# Designing a minibinder for a VRR-NUC domain-containing protein

The target is a VRR-NUC domain-containing protein from Clostridia.

Target sequence: MKTMNNREEQEQITVFEWARLQEPTYPELWLMYHIPNGGARSKATAARLKAAVVKAGIPDICLPAPHGGYAALYIELKTPEIKALGVQKGRPSKRQKDVIARLRAHGNCAVVCYGAEEAIKTIKGYLNDEISNCCDNFGA

Starting binder sequence: MTALERAEESSRRTLHIAVKLDDIKLMVRTRQLLVAAQNADAAGDDRRVEEVADQLRRILDEAERAMQ

All structures and binding effects described here are computed predictions rather than experimental measurements.

## S11A

What does S11A do to the starting binder?

The variant ranks about level, so the starting design remains the incumbent. Neither serine nor alanine at this first-helix position keeps contact with the target. Binder K25 loses its salt bridge to target E117, at no evident cost.

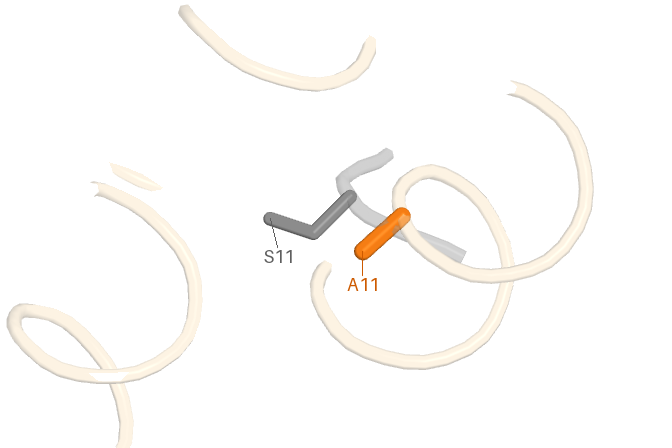
S11A has no target residue near enough to draw; close-ups show old side chains in gray, new ones in orange and target residues in blue. The close-ups each come from a single predicted structure, whose polar contacts are dashed; the discussion ignores those that don't recur across predictions.

## V35E+R65A

How does V35E+R65A fare?

The predicted effect is neutral, and neither swap is kept. In the binder's second helix, V35 rests against target R7 and Q10. Glutamate stays beside Q10 and pairs with the positive R7, but lost contacts with target E11, A116 and K124 may offset this. Position 65, in the third helix, stays off the interface.

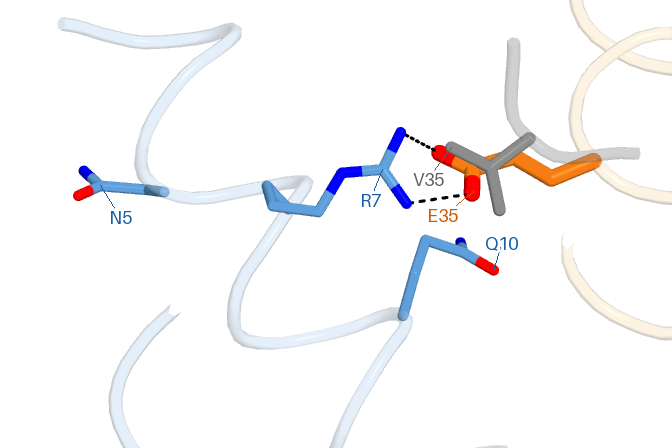
V35E with target N5, R7 and Q10.

## N39Y

What happens with N39Y?

It ranks lower. Binder N39, in the second helix, lies against target M4 and hydrogen-bonds to the backbone of N5. The bulkier tyrosine reaches the target's N6 backbone and R7 instead, while binder K25 loses its salt bridge to target E117. The new contacts apparently do not repay these losses.

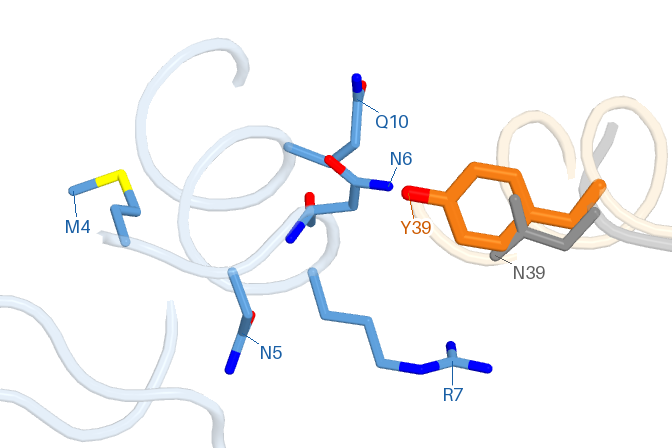
N39Y with target M4, N5, N6, R7 and Q10.

## R31M+M67Q

What comes of R31M+M67Q?

The pair is predicted to strengthen binding and becomes the incumbent. Binder R31, midway along the second helix, hydrogen-bonds to target Q10 and T14 and forms a salt bridge with E17. Methionine gives up those bonds and settles against target T14, E17, W18 and L21 as the pose shifts.

A flexible nonpolar chain plausibly suits the tryptophan and leucine there. Binder position 67 makes no lasting contact, so R31M is the likelier cause, though it is not tested alone.

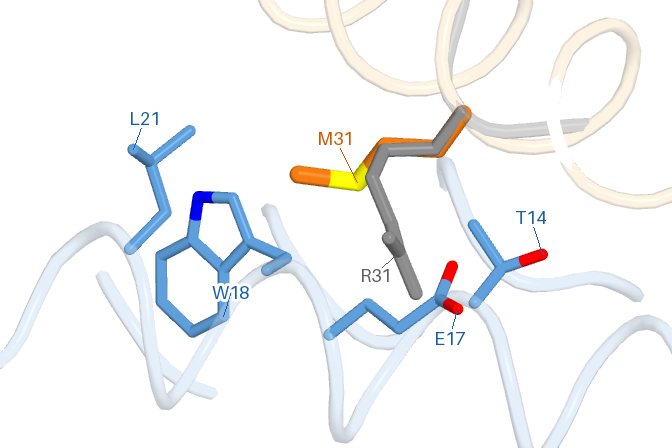
R31M with target T14, E17, W18 and L21, the old binder overlaid on the new pose.

## V19M+M31N

How does V19M+M31N compare?

It ranks far lower, and no reliable bound arrangement emerges. In the incumbent, binder V19 in the first helix and M31 both touch target L21. Enlarging one while making the other short and polar may disrupt that nonpolar patch, but their effects cannot be separated.

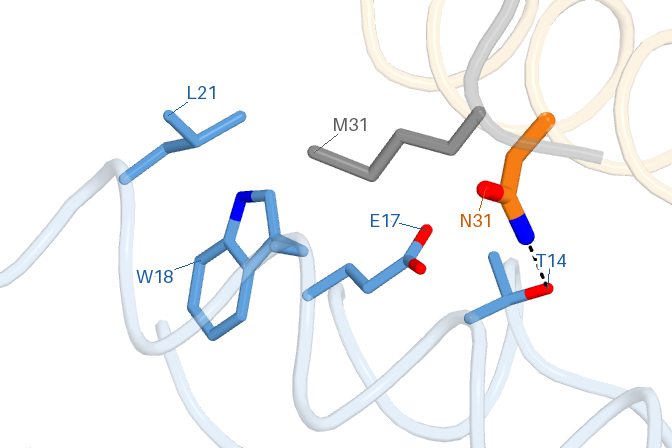
M31N with target T14, E17, W18 and L21.

## M31N+V35I

And M31N+V35I?

The predicted effect is negative. Binder N31 hydrogen-bonds to target T14 and still touches E17, but falls short of W18 and L21. Binder I35 meets target Q10 and I13, where valine only grazes E17. Both variants containing M31N suffer, suggesting that methionine's nonpolar reach matters, although each includes another swap.

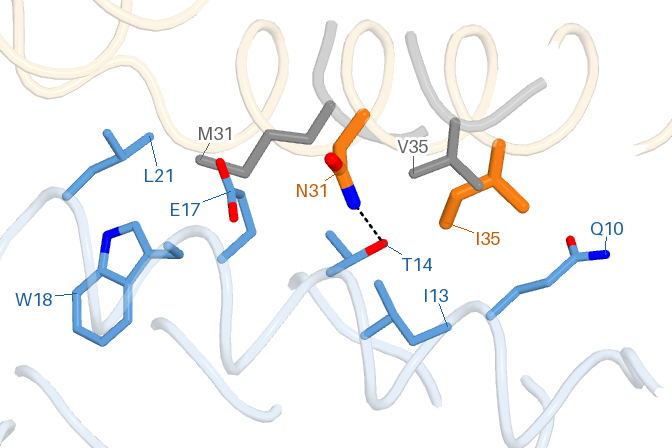
M31N+V35I with target Q10, I13, T14, E17, W18 and L21.

## S11A+V35E

What does S11A+V35E do to the incumbent?

The variant ranks higher, and both swaps carry forward. Binder E35 replaces valine's glancing contact with a salt bridge to target R7 and a contact with Q10, while A11 stays off the interface. The pose shifts: binder V19 reaches target Q22, M27 reaches E17 and K25 pairs with E117 again, though M31 leaves W18.

Both swaps appear earlier in variants that bring no gain, so the benefit may depend on their combination or on the pose that follows R31M+M67Q.

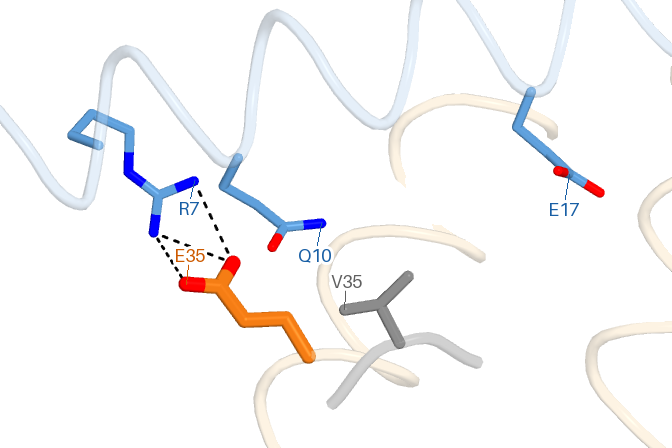
V35E with target R7, Q10 and E17.

## M27F

What is the effect of M27F?

It is predicted to strengthen binding, making this the new incumbent. Binder M27, in the second helix, touches target E17 and W18. Phenylalanine keeps both and extends to T14 and L21. Its broad, rigid ring probably covers this partly nonpolar face of the target helix more fully than a slender methionine.

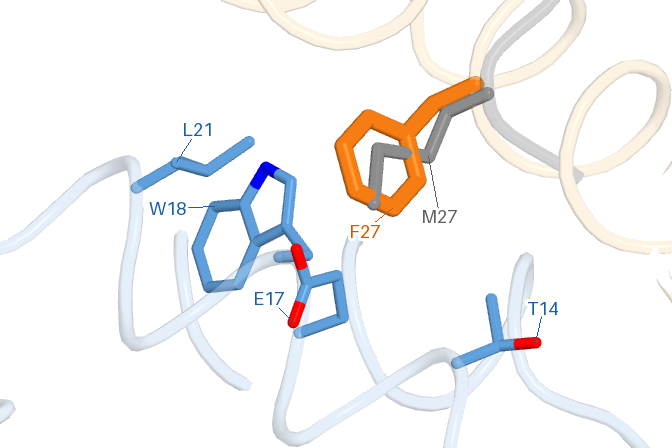
M27F with target T14, E17, W18 and L21.

## F27S+V28W

Where does F27S+V28W land?

It ranks far lower, with no dependable model of the complex. Serine removes the binder's ring from the patch around target W18, while tryptophan adds bulk where binder V28 sits against target E117. Lost packing or crowding could be responsible.

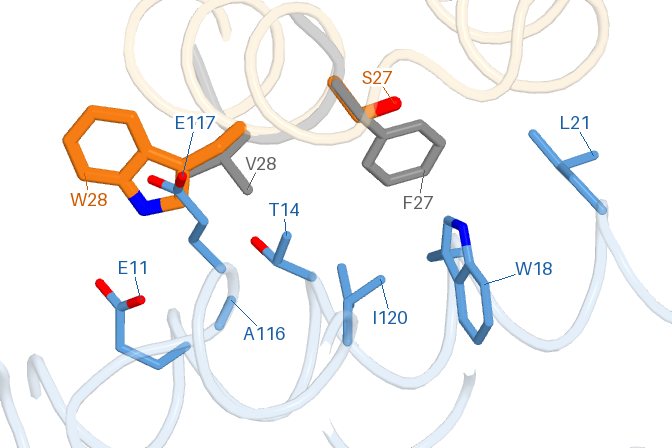
F27S+V28W overlaid on the earlier pose, with target E11, T14, W18, L21, A116, E117 and I120.

## F27M+E35Q

What follows from F27M+E35Q?

The pair is predicted to weaken binding. Binder M27 only skims target W18, L21 and Q22, and neutral Q35 loses the salt bridge to target R7, just brushing Q10 and E17. Other contacts rearrange too. The result fits the earlier preference for phenylalanine, although the glutamine may contribute.

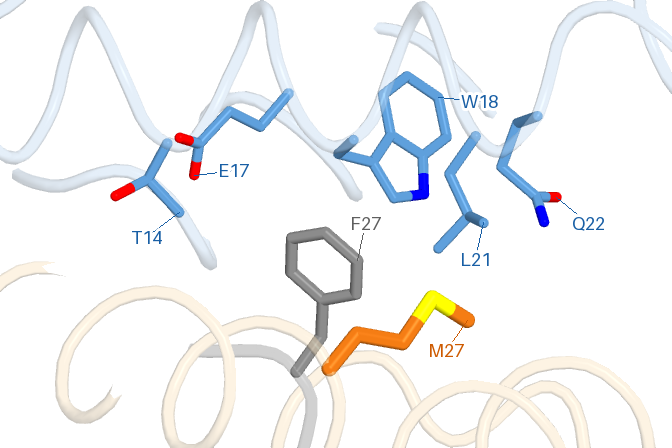
F27M with target T14, E17, W18, L21 and Q22.

## E35D

What does E35D change?

The ranking hardly moves, and glutamate stays. The binder's shorter aspartate keeps the negative charge and the contact with target Q10, but forms no salt bridge with R7. That bridge therefore seems dispensable here.

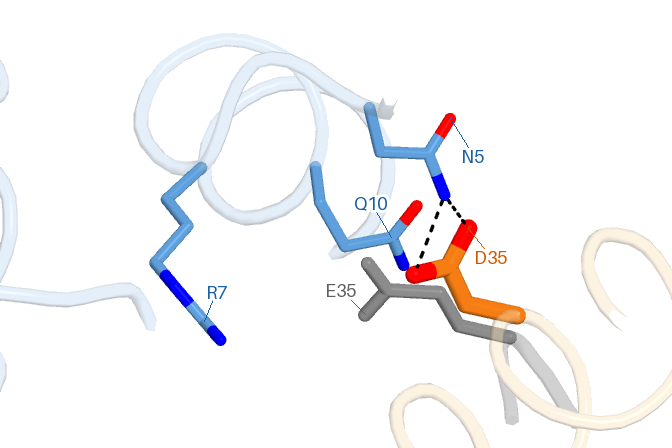
E35D with target N5, R7 and Q10.

## F27S

How does F27S fare alone?

The predicted effect is strongly negative. The binder's small, polar serine only grazes target W18, leaving most of the ring's former patch uncovered. A new contact between binder L15 and target L21 does not compensate. Losing the ring is thus enough for a large drop, and V28W cannot be judged from the earlier pair.

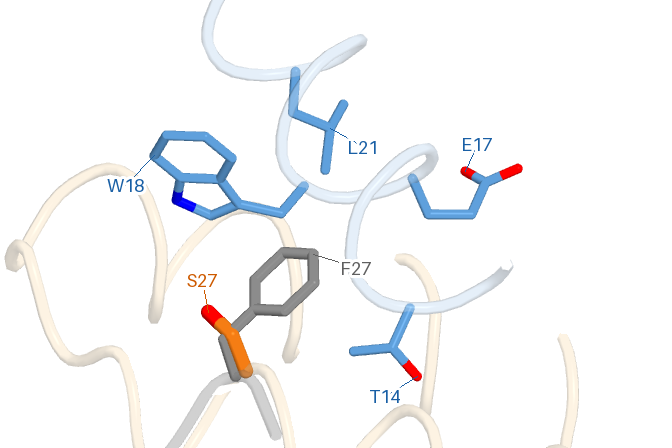
F27S with target T14, E17, W18 and L21.

## N39D

What does N39D bring?

Predicted binding is essentially unchanged, so the swap is not kept. Binder N39 has no lasting target contact in the current pose. Aspartate adds a salt bridge to target K2, but a charge pair so near the chain's end may be too mobile and exposed to help.

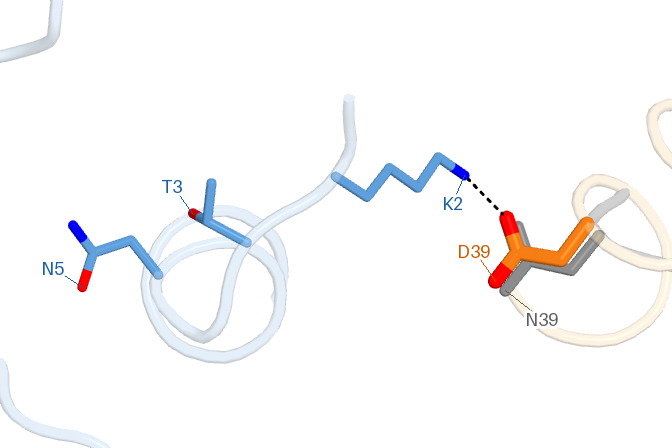
N39D with target K2, T3 and N5.

## N39F

And N39F?

It ranks alongside the incumbent, which stays. Like the asparagine it replaces, the binder's phenylalanine makes no persistent target contact. The contrast with N39Y may reflect the pose, since position 39 is engaged in the starting design and free here.

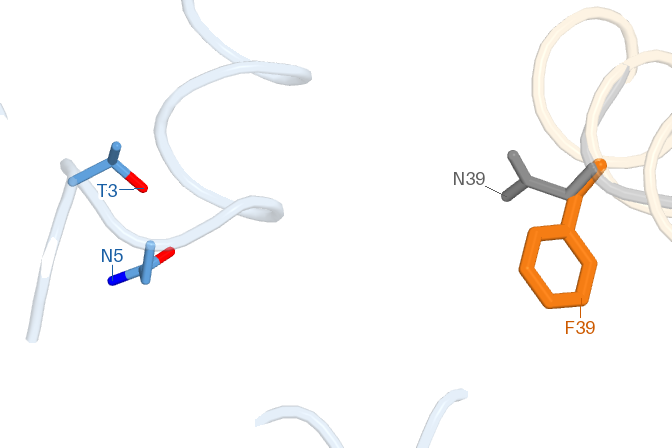
N39F with target T3 and N5.

## D22W

What happens with D22W?

The variant ranks lower. Binder D22, in the loop between the first two helices, forms a salt bridge with target K124. Tryptophan trades this for contact with target W18, Q22, Y26 and K124. The broader contact apparently cannot replace the charge pair, or the ring may suit the loop poorly.

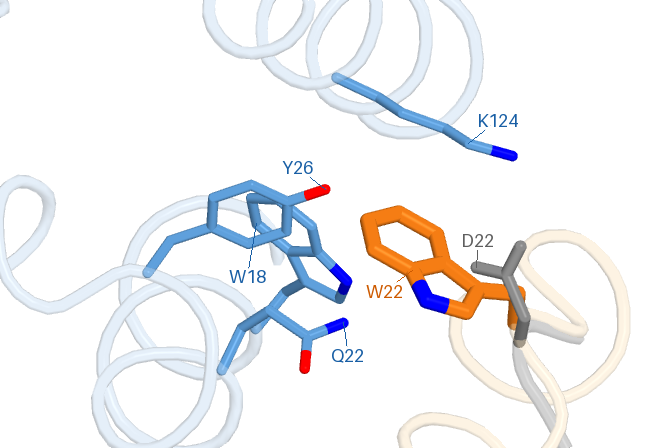
D22W with target W18, Q22, Y26 and K124.

## E35H

How does E35H compare?

The predicted effect is neutral, and the incumbent holds. The binder's histidine gives up the bridge to target R7, hydrogen-bonds to the backbone of Q10 and lies against Q10 and I13. This position seems to accept different polar solutions.

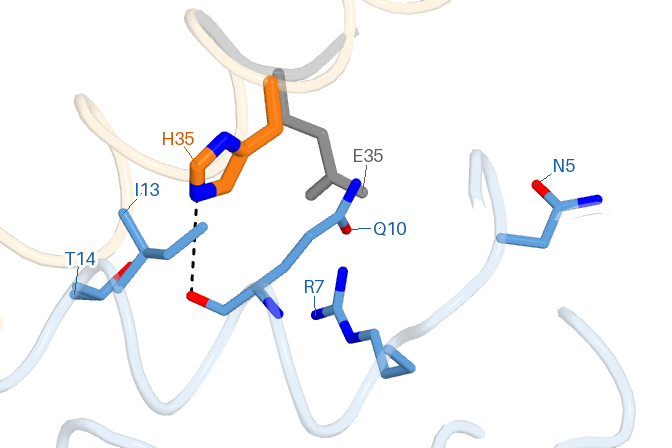
E35H with target N5, R7, Q10, I13 and T14.

## I24K+E35D

What comes of I24K+E35D?

The pair is predicted to weaken binding sharply, and its placement on the target is uncertain. Binder I24, at the start of the second helix, nestles against target E117, I120 and K121. Because E35D alone is neutral, I24K is the likely cause: it puts a positive charge beside a nonpolar isoleucine and near target K121 and K124.

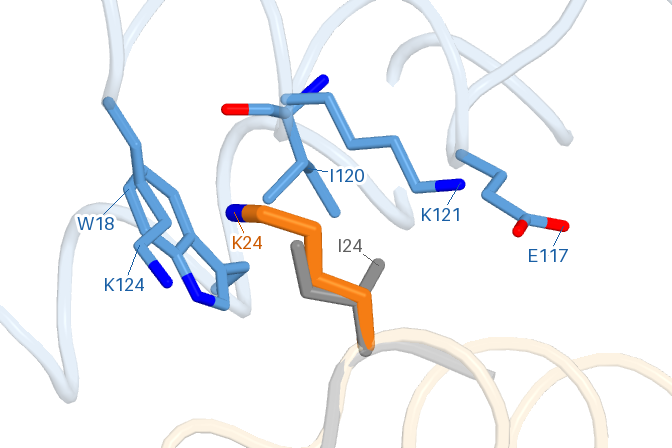
I24K overlaid on the earlier pose, with target W18, E117, I120, K121 and K124.

## D22E+N39F

Where does D22E+N39F rank?

It comes out about level and is not adopted. Binder E22 preserves the salt bridge to target K124, and F39 again stays clear of the target. Together with D22W, this suggests that the acidic group at 22 matters more than its exact reach.

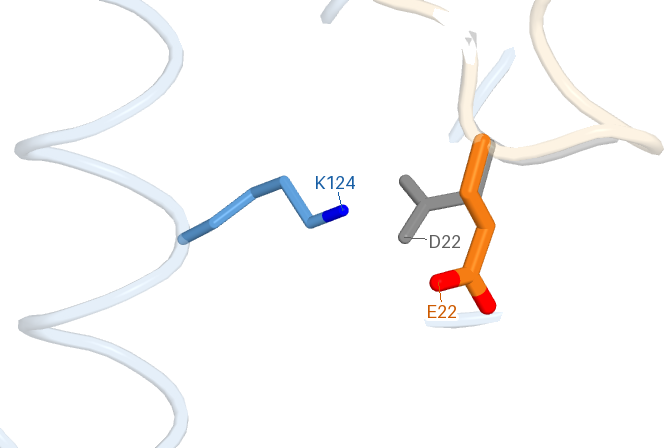
D22E with target K124.

## K25P

What does K25P do?

Predicted binding stays much the same, and lysine is retained. Binder K25 pairs with target E117 but also lies near the like-charged K121. Proline only brushes E117, removing attraction and repulsion together, so the two may cancel. A helix's first turn also tends to tolerate proline.

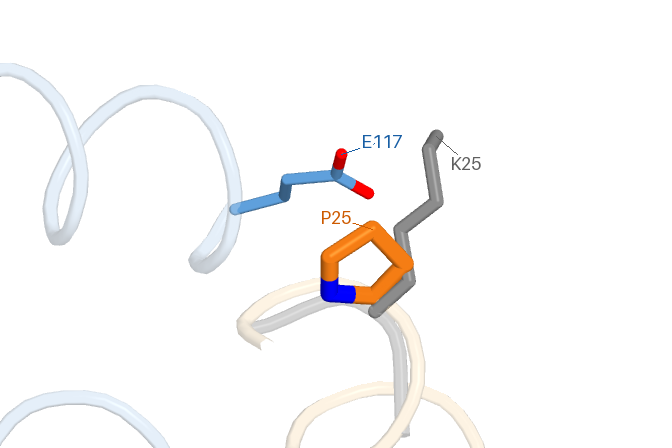
K25P with target E117.

## The resulting design

The best design carries S11A+M27F+R31M+V35E+M67Q. It ranks far higher than the start, and its interface is predicted with confidence.

Final binder sequence: MTALERAEESARRTLHIAVKLDDIKLFVRTMQLLEAAQNADAAGDDRRVEEVADQLRRILDEAERAQQ

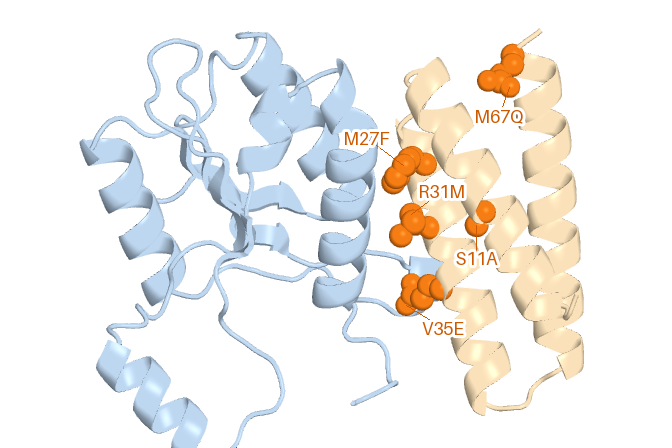
The final complex, with the target in pale blue, the binder in pale orange and side chains changed from the start as orange spheres.

## What this target wants from a binder

The predictions favor nonpolar coverage of the target helix bearing T14, E17, W18 and L21. An aromatic ring at binder position 27 has the clearest support, with methionine at 31 the likely partner. Binder H16 and V19 add contact with target L21, and I24 meets the other helix around target I120, where a nonpolar side chain appears preferred. Binder V28 sits alongside, against target E117.

At the edges, the predictions favor aspartate or glutamate at binder position 22, facing target K124. Position 35 accepts glutamate, aspartate or histidine near target Q10, while positions 25 and 39 look permissive in the final pose.

They argue against serine at binder position 27 and tryptophan at 22, and probably against asparagine at 31 and lysine at 24. Extra contacts or salt bridges at the rim do not by themselves improve predicted binding.